The surface discussed here posed a mixed chemical problem: nonpolar side chains that reward burial sat among charged ones that need partners. It belongs to the small ribosomal subunit protein uS15 from Cyanophyceae, and the binder was a nanobody, a single antibody domain that makes most of its contacts through three loops, CDR1 to CDR3. On the target's helices, Val27, Ala30, Leu31, Leu81 and Leu85 offered greasy surface, while Asp26, Glu34 and Arg35 carried charge and Ser84 could hydrogen-bond. The structures are computed, and so is every effect on binding, judged from how a structure prediction model scored the interface; nothing was measured. Residues are numbered sequentially along each chain.

Target sequence: MALLQERKLEIFSEYQKHPTDTGSSDVQVALLTERVNQLTTHLKLHPKDFSSRRSLLKIIGQRKRLLAYVRNQDRAHYKQLIQSLGVRG

Starting design, the first working design: QVQLVESGGGLVQPGGSLRLSCAASGSISSFALMGWYRQAPGEQRESVASMIGGSFARYADSVKGRFTISRDNAKNTVALQMNSLKPEDTAVYYCHAKGWRGDRVVDYWGQGTQVTVSS

A model of the two together, with the target as the first chain:
């Protein structure tokens, strides 16, 4: 608990001087989308890897919530983002 | 290992143009984001432009309309076309990429290339 808070502060203090750093909703959606693609490809080769399947479902839910946030802030921006990432509704 | 190599920096007169290029090499499948940062003497490093996925570009307000980022996913390259350059664009420009390495998110940085805009 103290370690997680300290690590978060270190990351933000060293790299969060720019709005496009690790905390950006757009960047987080992009990272989650890359991870969805990696896990989907992995699960085609390893369909009984239930740990990876659970992780995939969690990440899809997390990305859905972030995309809802992005959409509520700016619908045109949201449409450009999902088009660029190949995310379909 | 992943290496980012910049090229295309140099000296140019105000109003001129330069094209920066960055190639990524090493054991890489893809990056979620590639882009460019810059740092002028005595200033903090700032984001200039980034590209998420294949086509979603973001720009600092100070360069909108003058700079264009493009990305070639087949070659794992990113380029920055800089037009209408001003003295305040003088800085070291760094290539940046963000992606997964195993279960961790990692930022990768190039060594930087100098851009000088001077009469």
């Amino acid at each position: 608990m103290a370690l997680l808070q300290e690590r978060k502060l270190e990351i933000f203090s060293e790299y969060q001087k720019h709005p496009t750093d690790t905390g950006s909703s757009d960047v987080q959606v992009a990272l989650l989308t890359e991870r969805v693609n990696q896990l989907t490809t992995h699960l085609k080769l390893h369909p009984k890897d239930f740990s990876s399947r659970r992780s995939l479902l969690k990440i899809i839910g997390q990305r859905k919530r972030l995309l809802a946030y992005v959409r509520n802030q700016d619908r045109a921006h949201y449409k450009q983002l999902i088009q660029s990432l190949g995310v379909r509704g | 290992q992943v290496q980012l190599v910049e090229s295309g920096g140099g000296l140019v007169q105000p109003g001129g143009s330069l094209r920066l290029s960055c190639a990524a090499s090493g054991s890489i499948s893809s990056f979620a984001l590639m882009g460019w940062y810059r740092q002028a003497p005595g200033e903090q490093r700032e984001s200039v432009a980034s590209m998420i996925g294949g086509s979603f570009a973001r720009y600092a307000d100070s360069v909108k309309g003058r700079f264009t980022i493009s990305r070639d996913n087949a070659k794992n390259t990113v380029a920055l076309q800089m037009n209408s350059l001003k003295p305040e664009d003088t800085a070291v420009y760094y290539c940046h990429a963000k992606g997964w390495r195993g279960d961790r998110v990692v930022d990768y940085w190039g060594q930087g290339t100098q851009v000088t805009v001077s009469s």

The first variant, Ile52Ser/Phe56Asn/Arg58His, changed three CDR2 residues. Ile52 had packed on target Asp26, Val27 and Leu85, and Phe56 on Asp26, His77, Gln80 and Leu81; the backbones of both hydrogen-bonded to Ser84. Arg58 had hydrogen-bonded to Ser24 and paired with Asp26. The variant scored far below the working design, which stayed in place, and the model could no longer place the binder confidently. Two small polar side chains probably could not replace the lost nonpolar packing.

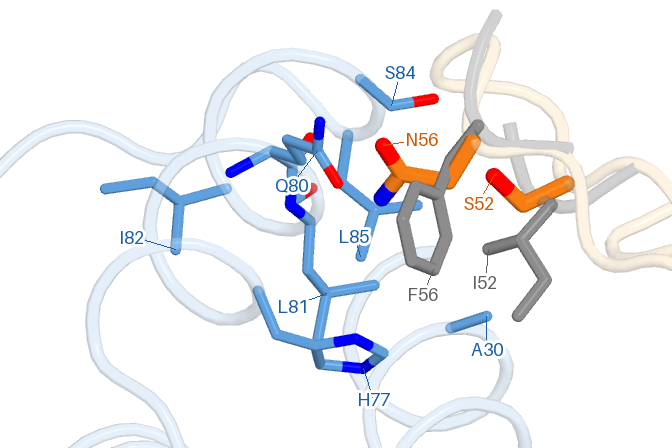
Ile52Ser and Phe56Asn near target His77, Leu81, Ser84 and Leu85, laid onto the earlier pose, with old side chains gray, new ones orange and target residues blue. Only one of the repeated predictions is pictured each time, with dashes for its possible hydrogen bonds; some don't hold up in repeat predictions, and the text doesn't count them.

Next came Phe31Tyr/Ser55Asp/Gly102Glu, one substitution in each CDR. Phe31 had only grazed target Glu34, Ser55 had hydrogen-bonded to Ser84 through both backbone and side chain, and the backbone of Gly102 had hydrogen-bonded to Arg35. This variant also scored far below the working design, with no trustworthy placement, and was dropped. Two added negative charges may have sat poorly on a surface that includes Asp26 and Glu34, but the three changes cannot be separated.

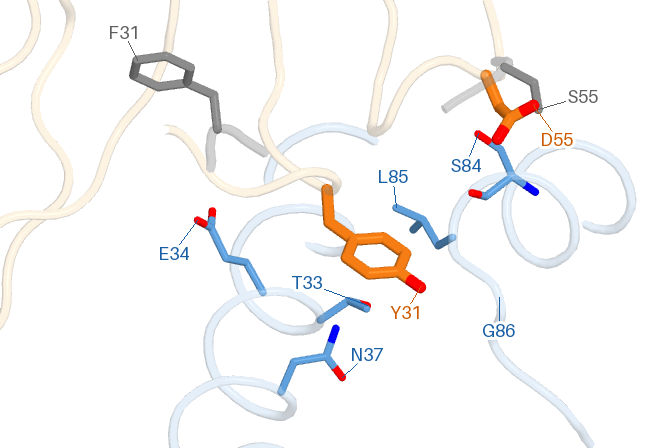
Phe31Tyr and Ser55Asp near target Glu34 and Ser84, laid onto the earlier pose.

Ser30Lys/Phe56Ser/Trp100Asp touched all three loops. Ser30 in CDR1 had hydrogen-bonded to target Glu34. Phe56 had made the CDR2 contacts already described, and Trp100 in CDR3 had packed on Glu34 and Arg35 while its side chain hydrogen-bonded to the backbone of Leu31. The score fell far below that of the working design, which was kept, and the binding pose became uncertain. Asp100 would have swapped a large aromatic ring for a negative charge near Glu34, a likely contributor.

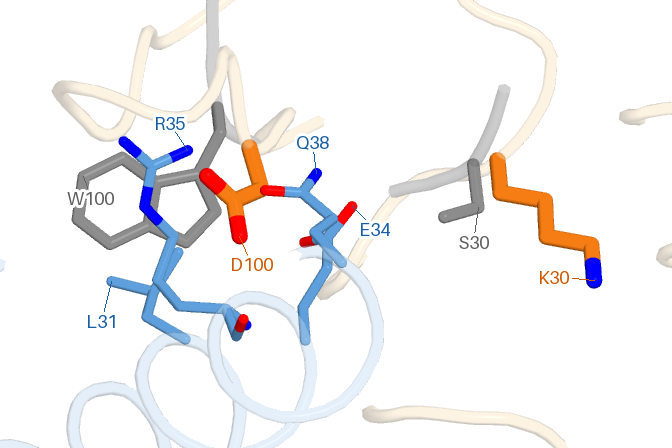
Trp100Asp and Ser30Lys near target Leu31, Glu34 and Arg35, laid onto the earlier pose.

In Gly54Trp/Lys98Arg/Asp107Tyr, Gly54 of CDR2 had offered its backbone to target Ser84, and Lys98 of CDR3 had packed on Val27 and Leu31. Asp107, also in CDR3, had no steady target contact. The variant landed far below the working design and was set aside. Without a reliable pose, the contacts could not explain the fall or assign it to one of the three.

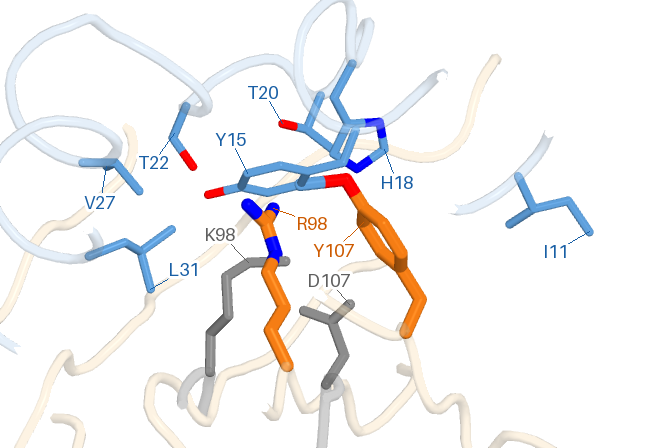
Lys98Arg and Asp107Tyr near target Ile11, Tyr15, Val27 and Leu31.

Arg58Ile/Lys98Ile/Trp100Phe removed two positive charges and exchanged one aromatic residue for another. Arg58 had bonded to target Ser24 and Asp26, Lys98 had packed on Val27 and Leu31, and Trp100 had held Leu31, Glu34 and Arg35. Again the variant scored far below the working design, which remained, and the model lost confidence in the arrangement. Ile58 could not pair with Asp26, and Phe100 had no side-chain group to hydrogen-bond to Leu31; either loss may have mattered.

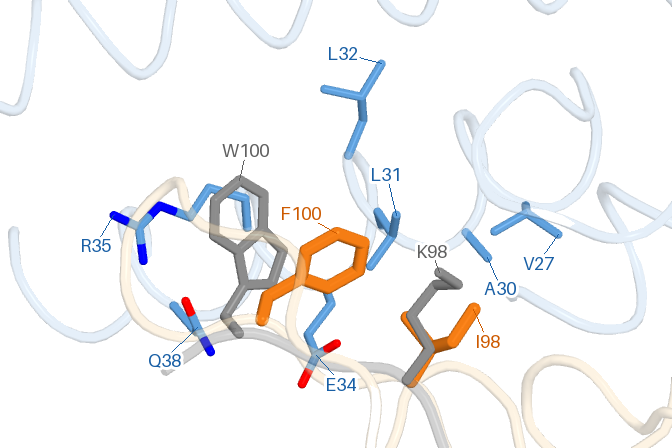
Trp100Phe and Lys98Ile near target Val27, Leu31, Glu34 and Arg35, laid onto the earlier pose.

Ile52Val was a single substitution, trimming a little bulk from the residue that packed on target Asp26, Val27 and Leu85. Even so, it scored far below the working design and was not carried forward. No dependable pose remained to show which contacts changed. The smaller side chain may have filled the site less well, though the drop was large for so modest a trim.

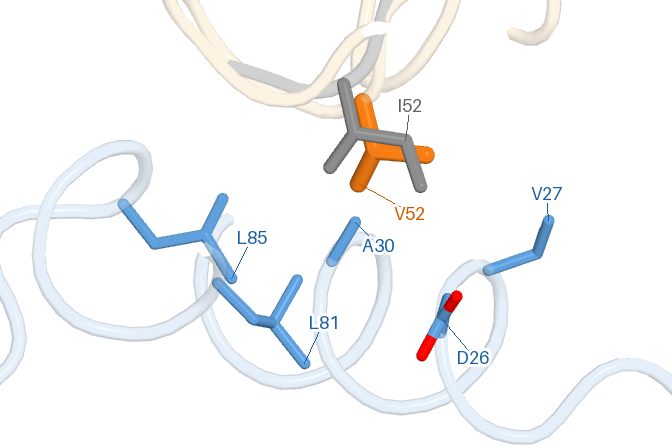
Ile52Val near target Asp26, Val27 and Leu85, laid onto the earlier pose.

Phe56Met/Gly99Leu/Asp103Glu combined one CDR2 change with two in CDR3. Phe56 had packed on target Asp26, His77, Gln80 and Leu81, Gly99 had brushed Leu31 and Glu34, and Asp103 had formed a salt bridge with Arg35. The result was far below the working design, which stood, and the predicted placement was unreliable. Leu99 may have been too bulky where glycine had fitted, but the other two changes could share the blame.

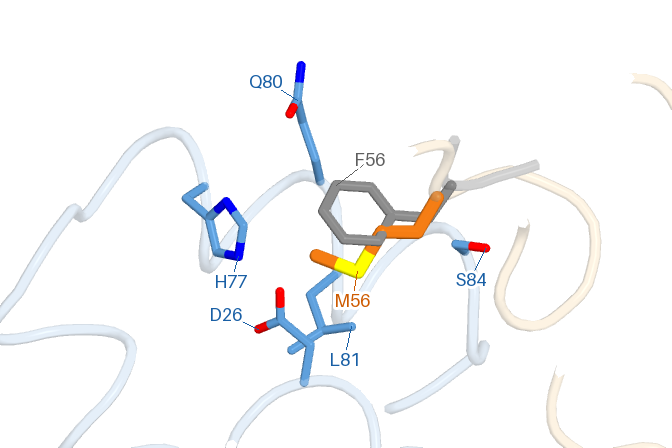
Phe56Met near target Asp26, His77, Leu81 and Ser84, laid onto the earlier pose.

Ile52Gly removed the whole side chain that had packed on target Asp26, Val27 and Leu85. It scored far below the working design and was discarded, with no confident arrangement to inspect. Losing all of that nonpolar bulk is the likely reason, in line with the result for valine.

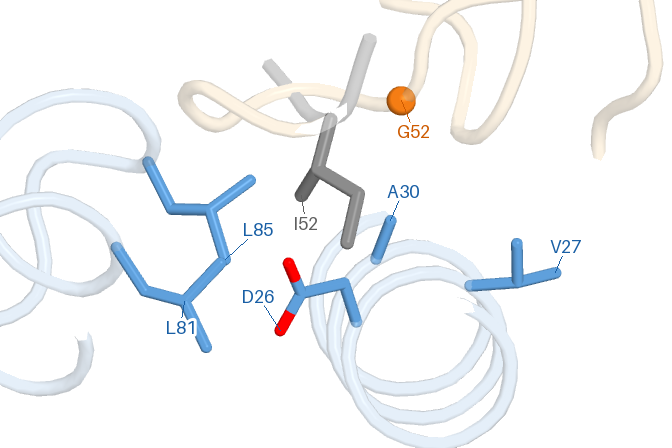
Ile52Gly near target Asp26, Val27 and Leu85.

Ile52Val/Gly102Ser/Asp103Ser brought valine back together with two CDR3 changes. Gly102 had hydrogen-bonded to target Arg35 through its backbone, and Asp103 had paired with the same arginine through its charge. This variant scored far below the working design, which was retained, and its pose was not resolved. Ser103 had no charge to offer Arg35, but Ile52Val alone had already fallen just as steeply, so the added effect of the serines is unclear.

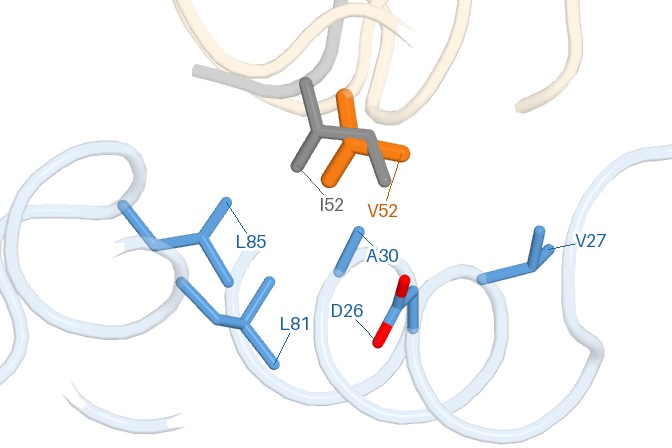
Ile52Val near target Asp26, Val27 and Leu85.

Ser55Val replaced the residue that had hydrogen-bonded to target Ser84 through both side chain and backbone. It scored below the working design and was dropped. Val55 now packed on Ser84, and Val105 gained packing on Ile11, but Ile52 and Phe56 lost their backbone hydrogen bonds to Ser84. A small nonpolar side chain was probably a poor exchange for this network of hydrogen bonds.

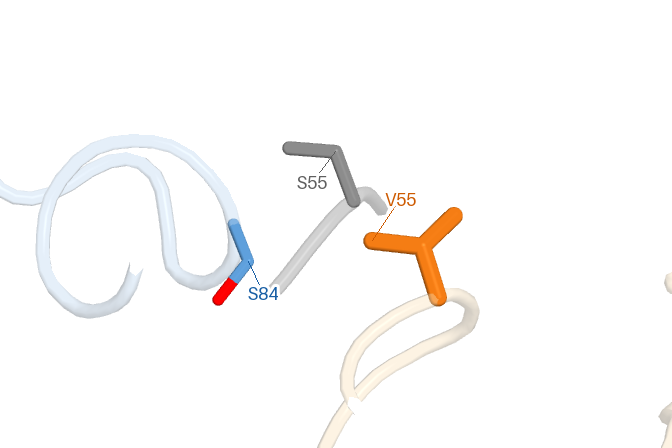
Ser55Val near target Ser84.

Phe31Met/Lys98Arg/Trp100Thr altered a residue that had only skimmed target Glu34, one that had packed on Val27 and Leu31, and the tryptophan that had held Leu31, Glu34 and Arg35. The variant fell far below the working design, which was kept, and the model had no firm view of how it would sit. Thr100 was much too small to replace the tryptophan's broad packing, a plausible but not isolated cause.

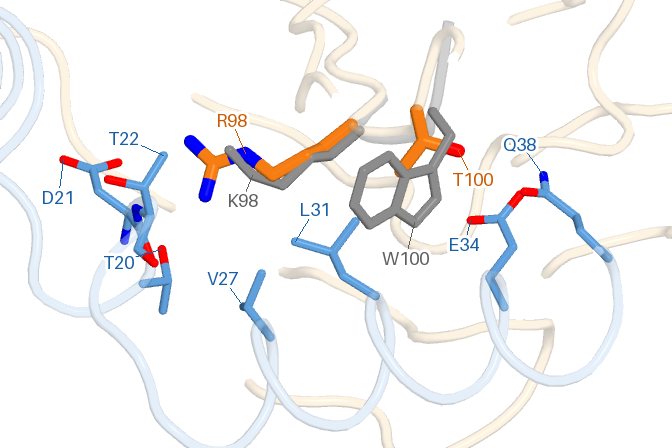
Trp100Thr and Lys98Arg near target Val27, Leu31 and Glu34, laid onto the earlier pose.

Phe56Leu changed only the CDR2 aromatic that had packed on target Asp26, His77, Gln80 and Leu81. It scored above the working design and became the new one. Leu56 kept the packing on His77 and Leu81 and the backbone hydrogen bond to Ser84, but gave up Asp26 and Gln80. A compact nonpolar side chain may have suited this patch better than a ring lying against charged and polar neighbors.

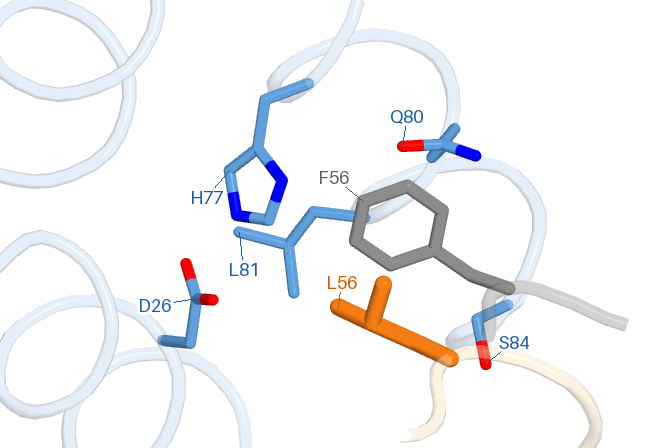
Phe56Leu near target Asp26, His77, Gln80 and Leu81.

Leu33Val, in CDR1, trimmed a residue that had lightly touched target Val27. It scored level with the working design and was not carried forward. Val33 packed on Val27, while Ile52 lost its packing on Leu85; the gain and the loss may have canceled.

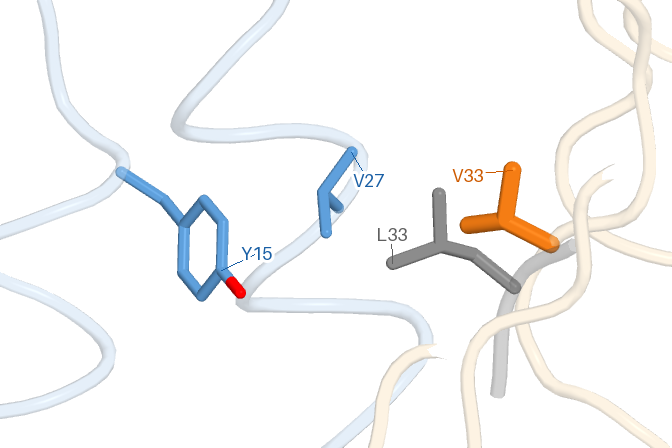
Leu33Val near target Tyr15 and Val27.

Gly99Asn placed a polar side chain on a CDR3 glycine that had made only slight contact with target Leu31. It scored far below the working design, which was unchanged, and the pose could not be trusted. As a lone substitution, it suggests that this position has little room for a side chain, or at least for a polar one near Leu31.

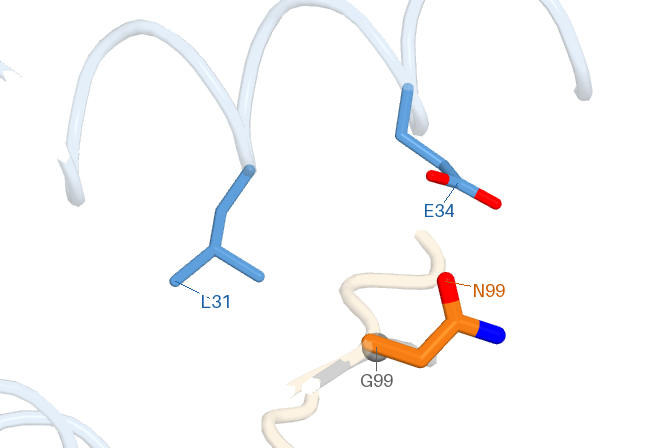
Gly99Asn near target Leu31 and Glu34, laid onto the earlier pose.

Ser30Gly/Ser55Phe/Lys98Leu began from three sets of contacts. Ser30 had hydrogen-bonded to target Glu34, and the backbone of Ser55 to Ser84. Lys98 had formed a salt bridge with Glu14 and packed on Val27 and Leu31. The variant scored above the working design, so all three substitutions were carried forward. Phe55 packed on Gln80, Gln83 and Ser84 and kept its backbone hydrogen bond, while Leu98 packed on Ile11 and Leu31. Gly30 made only faint contact with Glu34. Elsewhere, Tyr37 hydrogen-bonded to Glu14 and Arg58 packed on Tyr15. The added nonpolar contact may have outweighed the lost salt bridge, but no single change can claim the gain.

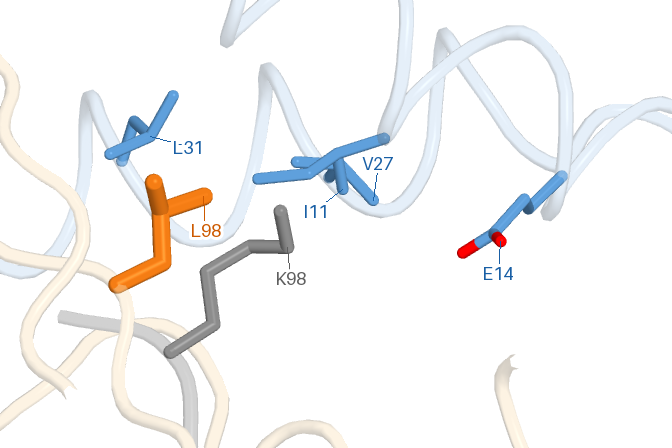
Lys98Leu near target Ile11, Glu14, Val27 and Leu31.

Ser29Gly/Leu33Val/Gly54Lys changed two CDR1 residues and one in CDR2. Ser29 had hydrogen-bonded to target Gln38, Leu33 had packed on Tyr15, and Gly54 had made backbone hydrogen bonds to Ser84. This variant scored above the working design and replaced it. The pose shifted: Val33 packed on Val27, Lys54 kept the bonds to Ser84 and packed on it, and Gly29 merely grazed Glu34. Trp100 now reached Leu9, Arg101 formed a salt bridge with Glu6, and Val105 paired backbone to backbone with Arg7. Bonds from Tyr37 to Glu14 and Ser50 to Tyr15 disappeared, as did the packing of Ile52 on Val27. The new contacts near the target's N-terminus may explain the gain, but the three changes came together.

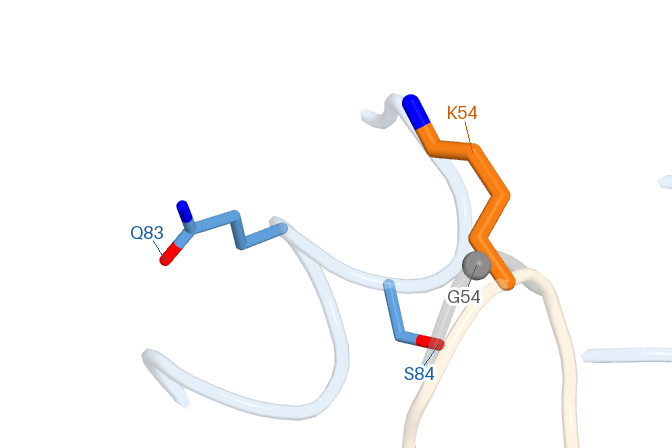
Gly54Lys near target Gln83 and Ser84.

Arg104Lys/Asp107Gly/Tyr108Leu fell within CDR3. In the shifted pose, Arg104 had lightly touched target Glu6, Arg7 and Lys8. Asp107 had paired with Gln5 backbone to backbone and formed a salt bridge with Arg7, and Tyr108 had packed on Leu4. The variant scored below the working design and was rejected. Lys104 and Leu108 had no steady contact, and Gly107 only brushed Glu14. The pose moved again; Trp100 gained a backbone hydrogen bond to Glu34 but lost Leu9, Gly30 lost its backbone bond to Glu34, and Lys54 no longer packed on Ser84. Losing the charge that met Arg7 probably contributed.

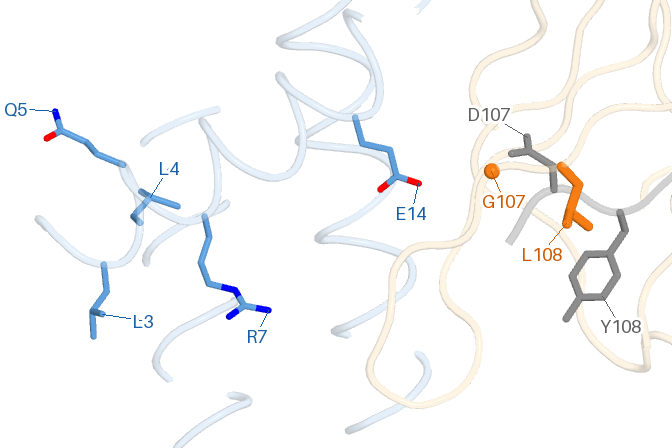
Asp107Gly and Tyr108Leu near target Leu4, Gln5 and Arg7.

Arg58Leu removed a CDR2 positive charge that, in this pose, had only lightly touched target Val27. It scored below the working design, which stayed. Leu58 made just slight contact with Asp26. Farther away, Gly30 lost its backbone hydrogen bond to Glu34, Val106 its packing on Leu4, and Trp109 its packing on Leu3. The local contacts do not explain why those distant ones went.

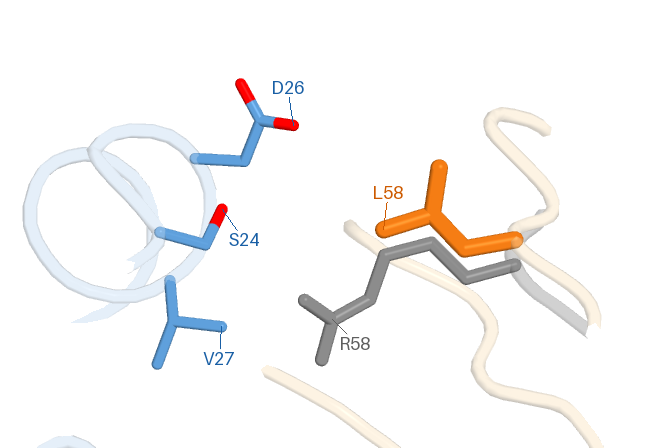
Arg58Leu near target Ser24, Asp26 and Val27.

Gly30Ser/Gly99Leu/Gly102Glu replaced three glycines. The backbones of Gly30 and Gly102 had hydrogen-bonded to target Glu34 and Arg35, and Gly99 had only skimmed Leu31. The variant scored far below the working design and was not adopted. Glu102 kept the bond to Arg35, but Ser30 and Leu99 made only weak contacts. As the pose shifted, Arg58 regained its salt bridge with Asp26 and Trp100 bonded to Gln38 through its backbone, while Leu98 lost Leu31, Trp100 lost Leu9, and Val105 lost its pairing with Arg7. Side chains in place of glycine may have disturbed the fit, though which one mattered most is unknown.

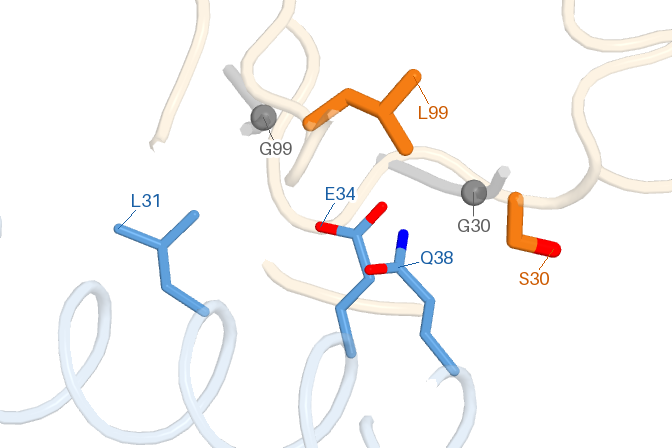
Gly99Leu and Gly30Ser near target Leu31, Glu34 and Gln38.

The best design overall was therefore the one completed by Ser29Gly/Leu33Val/Gly54Lys, which also carried Phe56Leu and Ser30Gly/Ser55Phe/Lys98Leu. It scored far above the starting design, and its interface was predicted with confidence.

Final design: QVQLVESGGGLVQPGGSLRLSCAASGSIGGFAVMGWYRQAPGEQRESVASMIGKFLARYADSVKGRFTISRDNAKNTVALQMNSLKPEDTAVYYCHALGWRGDRVVDYWGQGTQVTVSS

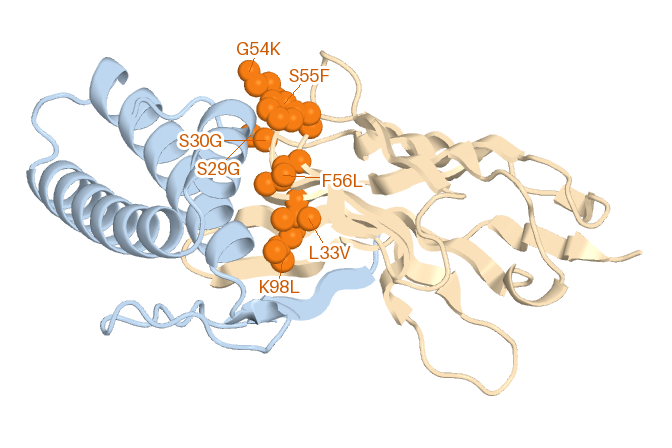
The whole final complex, with the target pale blue, the binder pale orange and the side chains that differ from the start shown as orange spheres.

For this target, the predictions favor a nonpolar CDR2 set against the helices. Position 52 wants the full bulk of isoleucine, since valine and glycine each fell far when tried alone. Position 56 favors leucine over phenylalanine, facing target His77 and Leu81. At 55, valine alone did worse than serine; phenylalanine, with its wider reach, appeared in a better-scoring set, as did Lys54, but neither was tested alone. Arg58 is worth keeping: leucine alone scored lower, for reasons the contacts leave open.

In CDR3, Trp100 spans target Leu9, Leu31, Glu34 and Arg35, and every variant that replaced it fell far, always alongside other changes. Leu98 offers nonpolar contact with Leu31, again with shared credit. Acidic residues at 103 and 107 match target Arg35 and Arg7, and Arg101 matches Glu6; losing the acids went badly, but only in combinations. Gly99 is best left bare: asparagine alone was costly, and leucine did no better in company. In CDR1, Val33 was neutral alone and Gly30 was part of a better-scoring set, so both are reasonable choices rather than proven needs.

What to avoid, on these predictions, is trimming position 52, adding a side chain at 99, or giving up the broad aromatic at 100. New negative charge near target Glu34 also looks unwise, though that rests on combined changes.